# Mutating a minibinder against an Enterobacteriaceae endodeoxyribonuclease

The target was an endodeoxyribonuclease from Enterobacteriaceae.

Target sequence: MNPKITWRLIPNSKHYYVSENGDVYNDKTKQYIATKNPSNGYKKVSINGKSLYVHVLVCTLFNGAKPIGGRYTVDHIDRDKMNNKAKNLRWVTQKVNNSNRKHKGTRTQKLTLKQWLMIVGEYLKGQLSQYAITKWFLNQTGINICPQNIGKLFKGTTYSKWYTTYLTNKQRQRIQSLTIQRKP

Starting binder: SEEEEREEAVKALVKILRKKNEEQQREIVASLKKVMSEDDLWYYWDRMLKIKPDDEIELRIGKVFLQALD

Predicted starting complex, target first:
Amino acid sequence: MNPKITWRLIPNSKHYYVSENGDVYNDKTKQYIATKNPSNGYKKVSINGKSLYVHVLVCTLFNGAKPIGGRYTVDHIDRDKMNNKAKNLRWVTQKVNNSNRKHKGTRTQKLTLKQWLMIVGEYLKGQLSQYAITKWFLNQTGINICPQNIGKLFKGTTYSKWYTTYLTNKQRQRIQSLTIQRKP
Amino acid sequence: SEEEEREEAVKALVKILRKKNEEQQREIVASLKKVMSEDDLWYYWDRMLKIKPDDEIELRIGKVFLQALD
Repeated sequence: MNPKITWRLIPNSKHYYVSENGDVYNDKTKQYIATKNPSNGYKKVSINGKSLYVHVLVCTLFNGAKPIGGRYTVDHIDRDKMNNKAKNLRWVTQKVNNSNRKHKGTRTQKLTLKQWLMIVGEYLKGQLSQYAITKWFLNQTGINICPQNIGKLFKGTTYSKWYTTYLTNKQRQRIQSLTIQRKP
Repeated sequence: SEEEEREEAVKALVKILRKKNEEQQREIVASLKKVMSEDDLWYYWDRMLKIKPDDEIELRIGKVFLQALD
């Protein structure tokens, strides 16, 4: 058992400990417990005939008990279900999870209308590639937009209402033309 | 400075346009397009986005200006 990290007894288990890094240890047998990876992708351990989620154990014991007054679940901040370090875990409401469901657990912040207008206006000037737009926007705002999301933005699949409302048909066609010709 | 004069010109234009309906705004911007370079029009549009975020009237002015730059 690594003495340089914090270990806490799993309640009602008598001999099982979990670390702040998500390791599980049986102090009676002096052995680490192998985790299982069921189809939902969350690590589990078997303790005294009961199957327990590692991320729930770690969050409960190191970050505090499940909050009262709502439906709460444990969220992986970096979206890596295998990273069960306490600092990567937090309690979130079902409402927060549902608002992010179409992004499959993504926590990216939505653009404001002003930010969206900055991007499309700069691109319509015709001087920057889609990649260069993301670097420019990061420099202007501190916001990083990945290549997939910038591509969706210029196709009008994201923010489609603004794409229709704020751009003329000629401007939408120009954006598509710039996208195809973005090779020099 | 020249940049301060250009920013004051943008603010003055916005003050005028705020008093107009959308059709009047489009007419004024169309007239400006006849006498301003495309680079100057883009400068005005860029500066308009920075005056007041989320102001409904200024977002409409921004829309009118952007669409004129098609």

All structures and effects on binding here were computed, so they are informed guesses rather than measurements.

Mutant 1. Applied to the starting binder, our first reference, Leu49Tyr was predicted to be detrimental to binding. Leu49, in the binder's third helix, had rested against the target's Leu117 and Met118 and made a backbone hydrogen bond to its Lys114. Tyrosine lay against Lys114 and Leu117, but the hydrogen bond and the Met118 contact were gone. A broad, rigid ring may suit this nonpolar patch less well than a compact leucine. The reference stayed as it was.

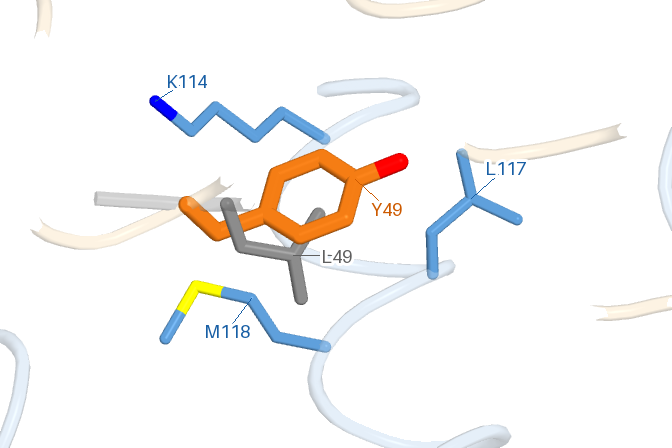
Leu49Tyr near the target's Lys114, Leu117 and Met118, with the old binder laid onto the new pose; in the close-ups, old side chains are gray, new ones orange and target residues blue. The close-ups each come from a single predicted structure, whose polar contacts are dashed; the text goes by what most predictions agree on, which may be fewer bonds.

Mutant 2. With Lys63Met + Gln67Met introduced, predicted affinity fell sharply. Both positions lie in the binder's fourth helix. Met63 kept the lysine's contact with the target's Tyr166 and also reached Leu113 and Leu117, although binder Leu49 lost touch with Leu117. Gln67 had hydrogen bonded to the backbone of the target's Thr165 and Tyr166 while leaning on Tyr166 and Thr168, whereas Met67 only grazed that area. Methionine cannot replace an amide's hydrogen bonds, which is a plausible cause, but the two mutations were not separated. Neither was kept.

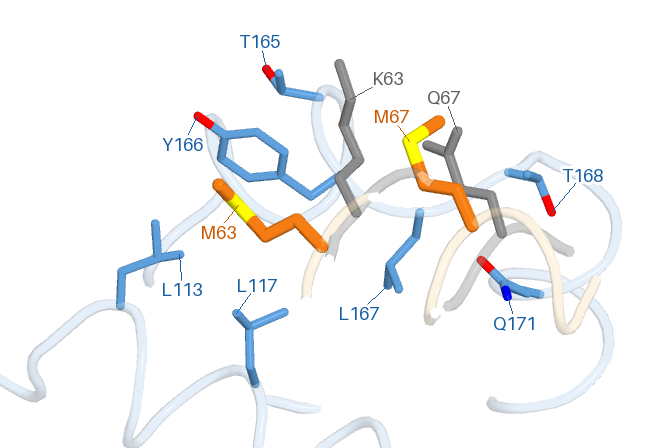
Lys63Met + Gln67Met with the target's Leu113, Leu117, Thr165, Tyr166 and Thr168.

Mutant 3. Modeled next was Leu49Tyr + Lys50Arg, and it appeared to impair binding. This time binder Tyr49 preserved the leucine's contacts with the target's Leu117 and Met118, and it both hydrogen bonded to Lys114 and lay against it. Next door, Lys50 had hardly reached Lys114, while Arg50 made a backbone hydrogen bond to it and another hydrogen bond to the target's Gln140. These richer contacts did not explain the result. They also suggested that the contacts lost in mutant 1 were not the whole trouble with tyrosine. The pair was dropped.

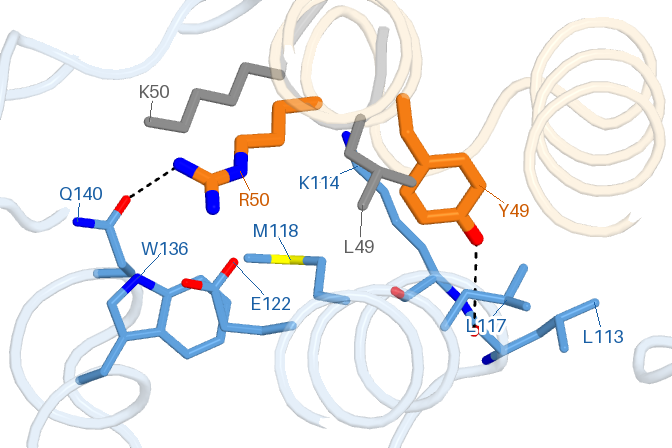
Leu49Tyr + Lys50Arg near the target's Lys114, Leu117, Met118 and Gln140, with the old binder laid onto the new pose.

Mutant 4. Trp42Phe + Leu49Met left the design a much weaker binder in the prediction. In the reference, Trp42 of the third helix spread over the target's Gly121, Leu124 and Lys125. Glycine has no side chain, so it leaves room on a helix for a large, flat ring. Phenylalanine may have covered too little of that surface, and methionine is floppier than the leucine it replaced. The mutant could not be placed reliably on the target, however, so there were no new contacts to inspect. The reference was retained.

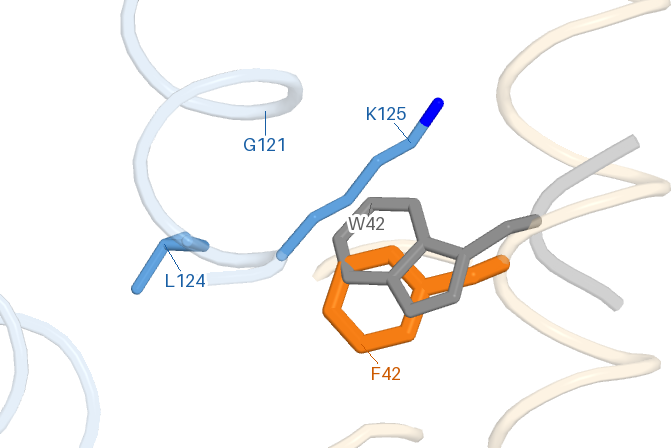
Trp42Phe with the target's Gly121, Leu124 and Lys125.

Mutant 5. Trp45Tyr + Asp70Thr raised a flag for a possible loss of predicted affinity. Trp45, also in the third helix, had covered the target's Leu117 and Gly121. Tyrosine stayed on Leu117 and hydrogen bonded to its backbone, but no longer reached Gly121. At the binder's tail, Asp70 had rested on the target's Gln171, while Thr70 hydrogen bonded to it and touched Arg174. Binder Leu69 also gained a backbone hydrogen bond to Gln171. Perhaps the new polar contacts could not repay the smaller ring's lost coverage, though either mutation could have been responsible. Both were discarded.

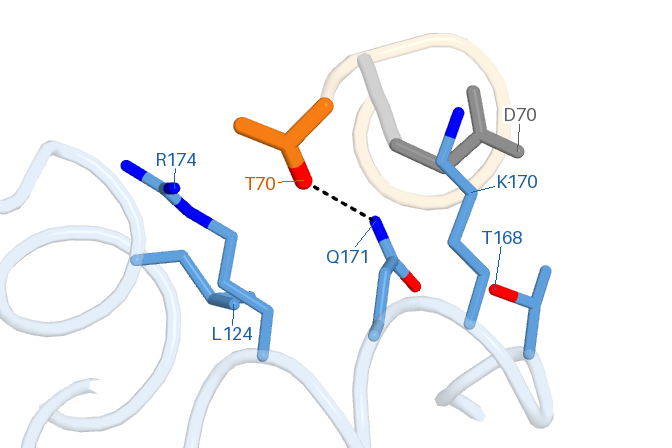
Asp70Thr with the target's Thr168, Lys170, Gln171 and Arg174.

Mutant 6. Predicted binding after Asp46Ile + Leu49Asn deteriorated greatly. Asp46, in the binder's third helix, had formed a salt bridge with the target's Lys125 while sitting near the like charge of Glu122. Isoleucine would remove that repulsion, but also the salt bridge. Asparagine at 49 would put a polar amide against the target's greasy Leu117 and Met118. Either could have hurt, and the model found no trustworthy binding pose to help decide. The reference stood.

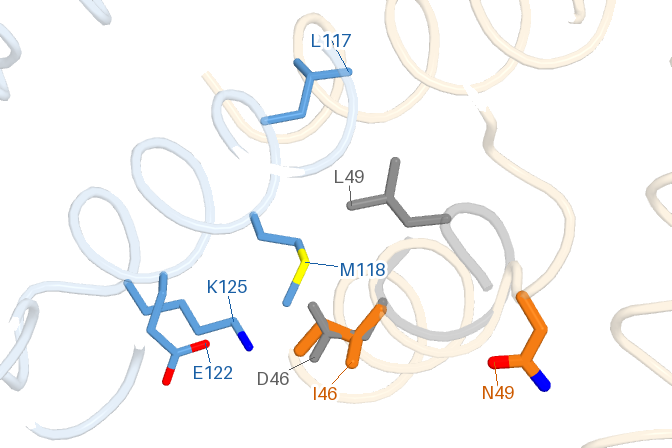
Asp46Ile + Leu49Asn laid onto the reference's pose, near the target's Leu117, Met118, Glu122 and Lys125.

Mutant 7. In this binder, Leu49Ala + Leu59Ile was predicted to be highly detrimental to binding. Alanine is probably too short to fill Leu49's place against the target's Leu117 and Met118. Leu59, in the fourth helix, had touched the target's Leu113, and isoleucine branches closer to the backbone, which suits a helix somewhat less well. Again the position of the binder was too uncertain to read contacts from, so these were only chemical inferences. Neither mutation went forward.

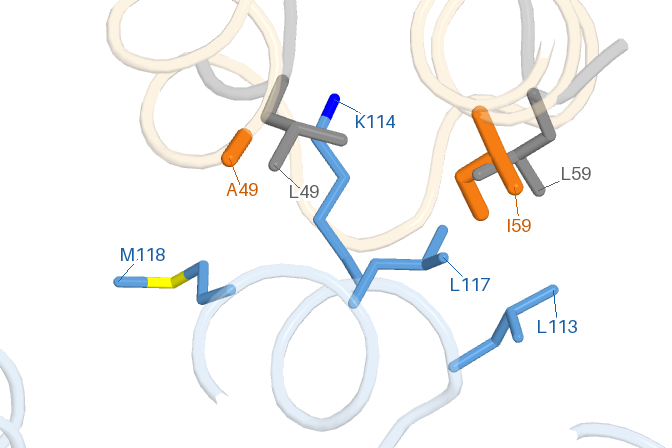
Leu49Ala + Leu59Ile with the target's Leu113, Lys114, Leu117 and Met118.

Mutant 8. With Lys52Leu introduced, predicted affinity rose sharply. Lys52, in the loop between the binder's third and fourth helices, had made no lasting contact with the target. Leu52 formed a backbone hydrogen bond to the target's Lys114. Nearby, binder Asp54 came to rest on Lys114, and binder Leu59 gained a contact with Leu117. Since a leucine side chain cannot hydrogen bond, the benefit was probably indirect. It may have settled the loop, or removed a positive charge that discouraged the approach to Lys114. This mutant became the reference.

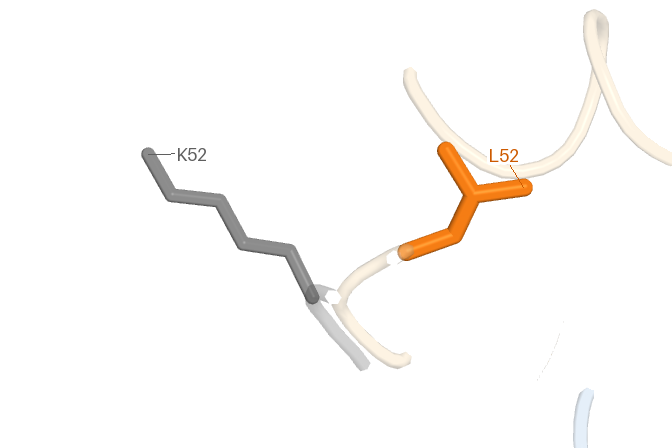
Lys52Leu, with no target residue near enough to be drawn.

Mutant 9. Modeled on that reference was Gln67Tyr, and it appeared to impair binding severely. The binder's tyrosine kept a hydrogen bond to the backbone of the target's Thr165 and lay against Leu167 and Thr168. It lost both the hydrogen bond and the packing that glutamine had made with Tyr166. A slender amide seemed to suit this stretch of exposed backbone in a way that a hydroxyl on a bulky ring could not copy. Gln67 stayed.

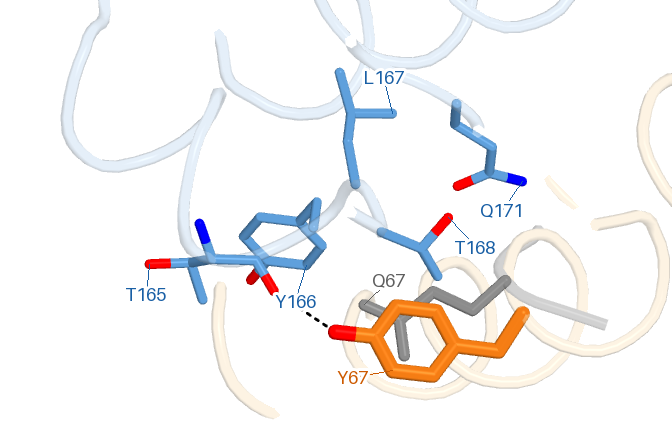
Gln67Tyr with the target's Thr165, Tyr166, Leu167 and Thr168.

Mutant 10. Leu66Gln left the design a far weaker predicted binder. The only steady target contact of Leu66, in the fourth helix, had been a backbone hydrogen bond to Gln171, which glutamine could in principle also make. Yet the mutant had no dependable pose. The leucine sat near a largely nonpolar part of the target, including Leu117 and Val120, so its shape and greasiness may have mattered more than that bond implied. The mutation was dropped.

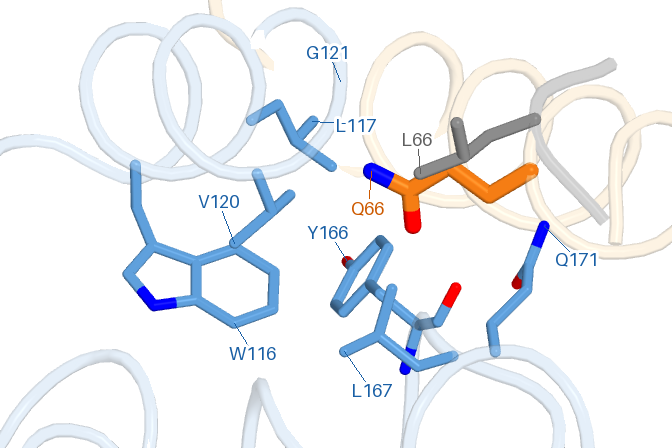
Leu66Gln laid onto the reference's pose, near the target's Leu117, Val120, Tyr166 and Gln171.

Mutant 11. The flag on Leu66Met was for a possible large loss of predicted affinity. The binder's methionine kept the backbone hydrogen bond to the target's Gln171 and added packing against Leu117, Val120 and Tyr166. Nothing in those contacts accounted for the decline. Taken with mutant 10, it suggested that being nonpolar was not enough here, and that leucine's particular shape counted. Leu66 was retained.

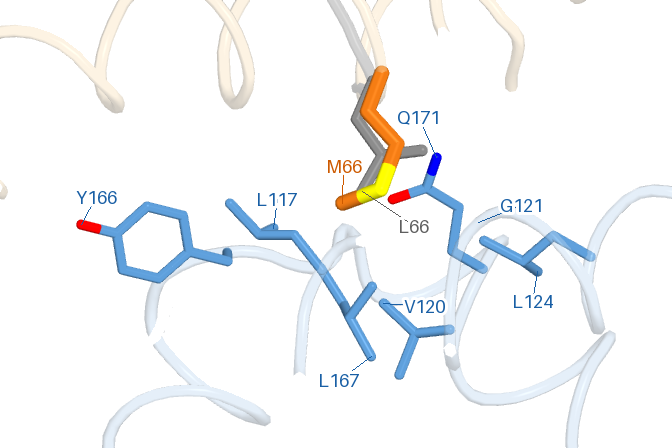
Leu66Met with the target's Leu117, Val120, Tyr166 and Gln171.

Mutant 12. Computed binding after Gln67Leu deteriorated greatly. Like methionine in mutant 2, the binder's leucine merely brushed the target's Tyr166, Thr168 and Gln171, and the hydrogen bonds to the backbone of Thr165 and Tyr166 disappeared. This time no second mutation clouded the comparison. Every replacement tried at 67 had lost the bond to Tyr166, which pointed to the glutamine's amide as an anchor. The reference was unchanged.

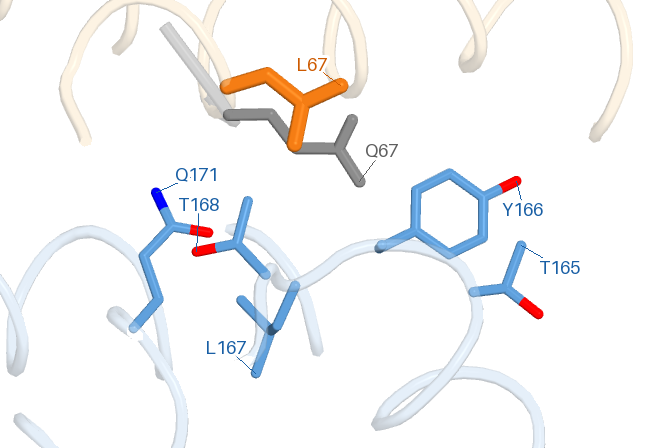
Gln67Leu with the target's Thr165, Tyr166, Thr168 and Gln171.

Mutant 13. Applied to the reference, Trp42Gln was predicted to be very detrimental to binding. The binder's glutamine still touched the target's Lys125 but gave up Gly121 and Leu124. A narrow, polar side chain presumably could not cover the surface that the broad indole had buried. That agreed with mutant 4, where a smaller ring at this position was part of a pair with a much poorer prediction. Trp42 stayed.

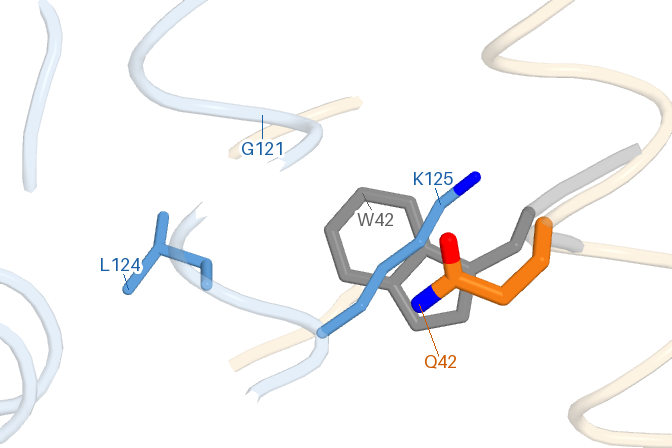
Trp42Gln with the target's Gly121, Leu124 and Lys125.

Mutant 14. With Leu52Tyr + Leu66Phe introduced, modeled affinity fell steeply. In the binder's loop, Tyr52 lost the backbone hydrogen bond to the target's Lys114 and only skimmed that residue. Phe66 kept its backbone bond to Gln171 and pressed against the target's Leu117, Gly121, Leu124 and Leu167, while binder Leu59 lost its contacts with Lys114 and Leu117. The larger rings may have disturbed the seating of the loop and fourth helix, though the blame could not be divided. Both leucines were kept.

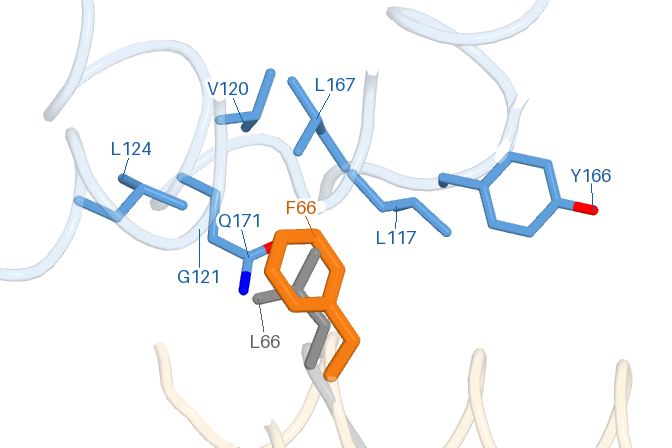
Leu66Phe with the target's Leu117, Gly121, Leu124, Leu167 and Gln171.

Mutant 15. Modeled here was Arg47Lys + Asp70Glu, and it appeared to enhance binding. Position 47, in the binder's third helix, had no persistent target contact with either residue. In the current reference, binder Asp70 hydrogen bonded to the target's Thr168 and lay against Thr168, Lys170 and Gln171, and Glu70 did the same. The contacts therefore left the gain unexplained. A longer acidic side chain might reach those partners more comfortably, but neither mutation was tested alone. This mutant became the reference, with both carried forward.

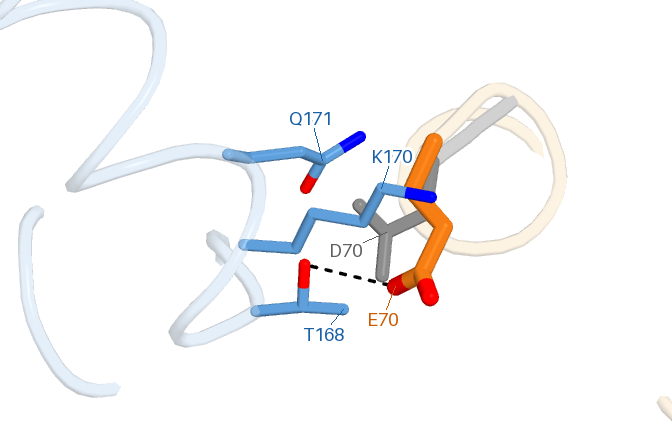
Asp70Glu with the target's Thr168, Lys170 and Gln171.

Mutant 16. Trp45Leu + Glu70Asp left the design a much weaker binder by prediction. Binder Leu45 made no stable contact with the target, where tryptophan had covered Leu117 and Gly121. Asp70 kept the glutamate's contacts with the target's Thr168, Lys170 and Gln171. Since aspartate had been present in earlier references, losing the tryptophan was the likelier main cause, although the reversion may have contributed. The pair was discarded.

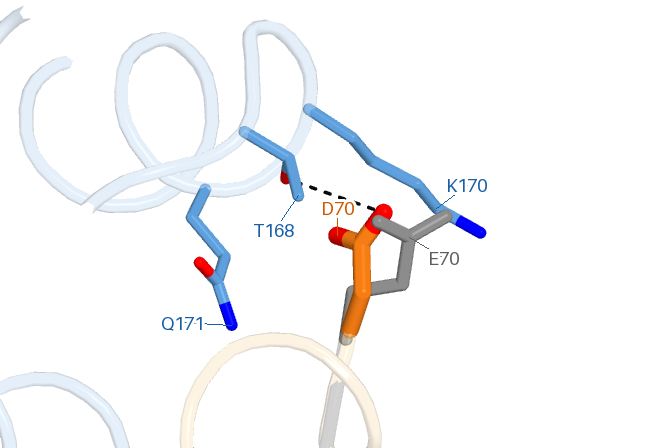
Glu70Asp with the target's Thr168, Lys170 and Gln171.

The best design overall was mutant 15, carrying Arg47Lys + Lys52Leu + Asp70Glu. It was predicted to bind far better than the starting binder, and its interface was modeled with confidence.

Final binder: SEEEEREEAVKALVKILRKKNEEQQREIVASLKKVMSEDDLWYYWDKMLKILPDDEIELRIGKVFLQALE

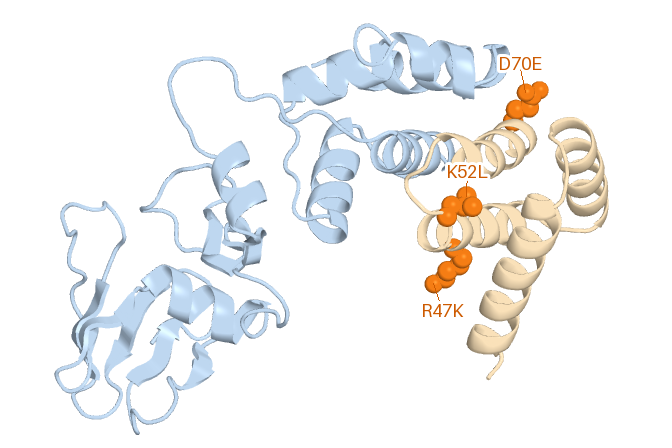
The whole final complex, with the target in pale blue, the binder in pale orange and the side chains that differ from the start as orange spheres.

Against the target helix running from Leu113 to Lys125, the predictions favored large, flat tryptophans at binder positions 42 and 45 around the target's Gly121, and leucine at 49 on its Leu117 and Met118. Binder Asp46 supplied a salt bridge to Lys125 and Leu59 rested on Leu113, Lys114 and Leu117, though neither was mutated alone. In the binder's loop, leucine was favored over lysine at 52, with its backbone bonded to the target's Lys114 and Asp54 bonded to Thr112.

Toward the target's Thr165 to Gln171, the predictions favored glutamine at binder position 67 to hydrogen bond with the exposed backbone, and leucine at 66. Lys63 remained against the target's Tyr166, and an acidic residue at 70 met its Thr168, Lys170 and Gln171, with glutamate favored only as part of a pair with Lys47. The predictions argued against shrinking either tryptophan, replacing Leu49 or Leu66, and giving up the amide at 67. They also warned against judging a mutation by added contacts alone, since several mutants gained contacts and were still predicted to bind worse.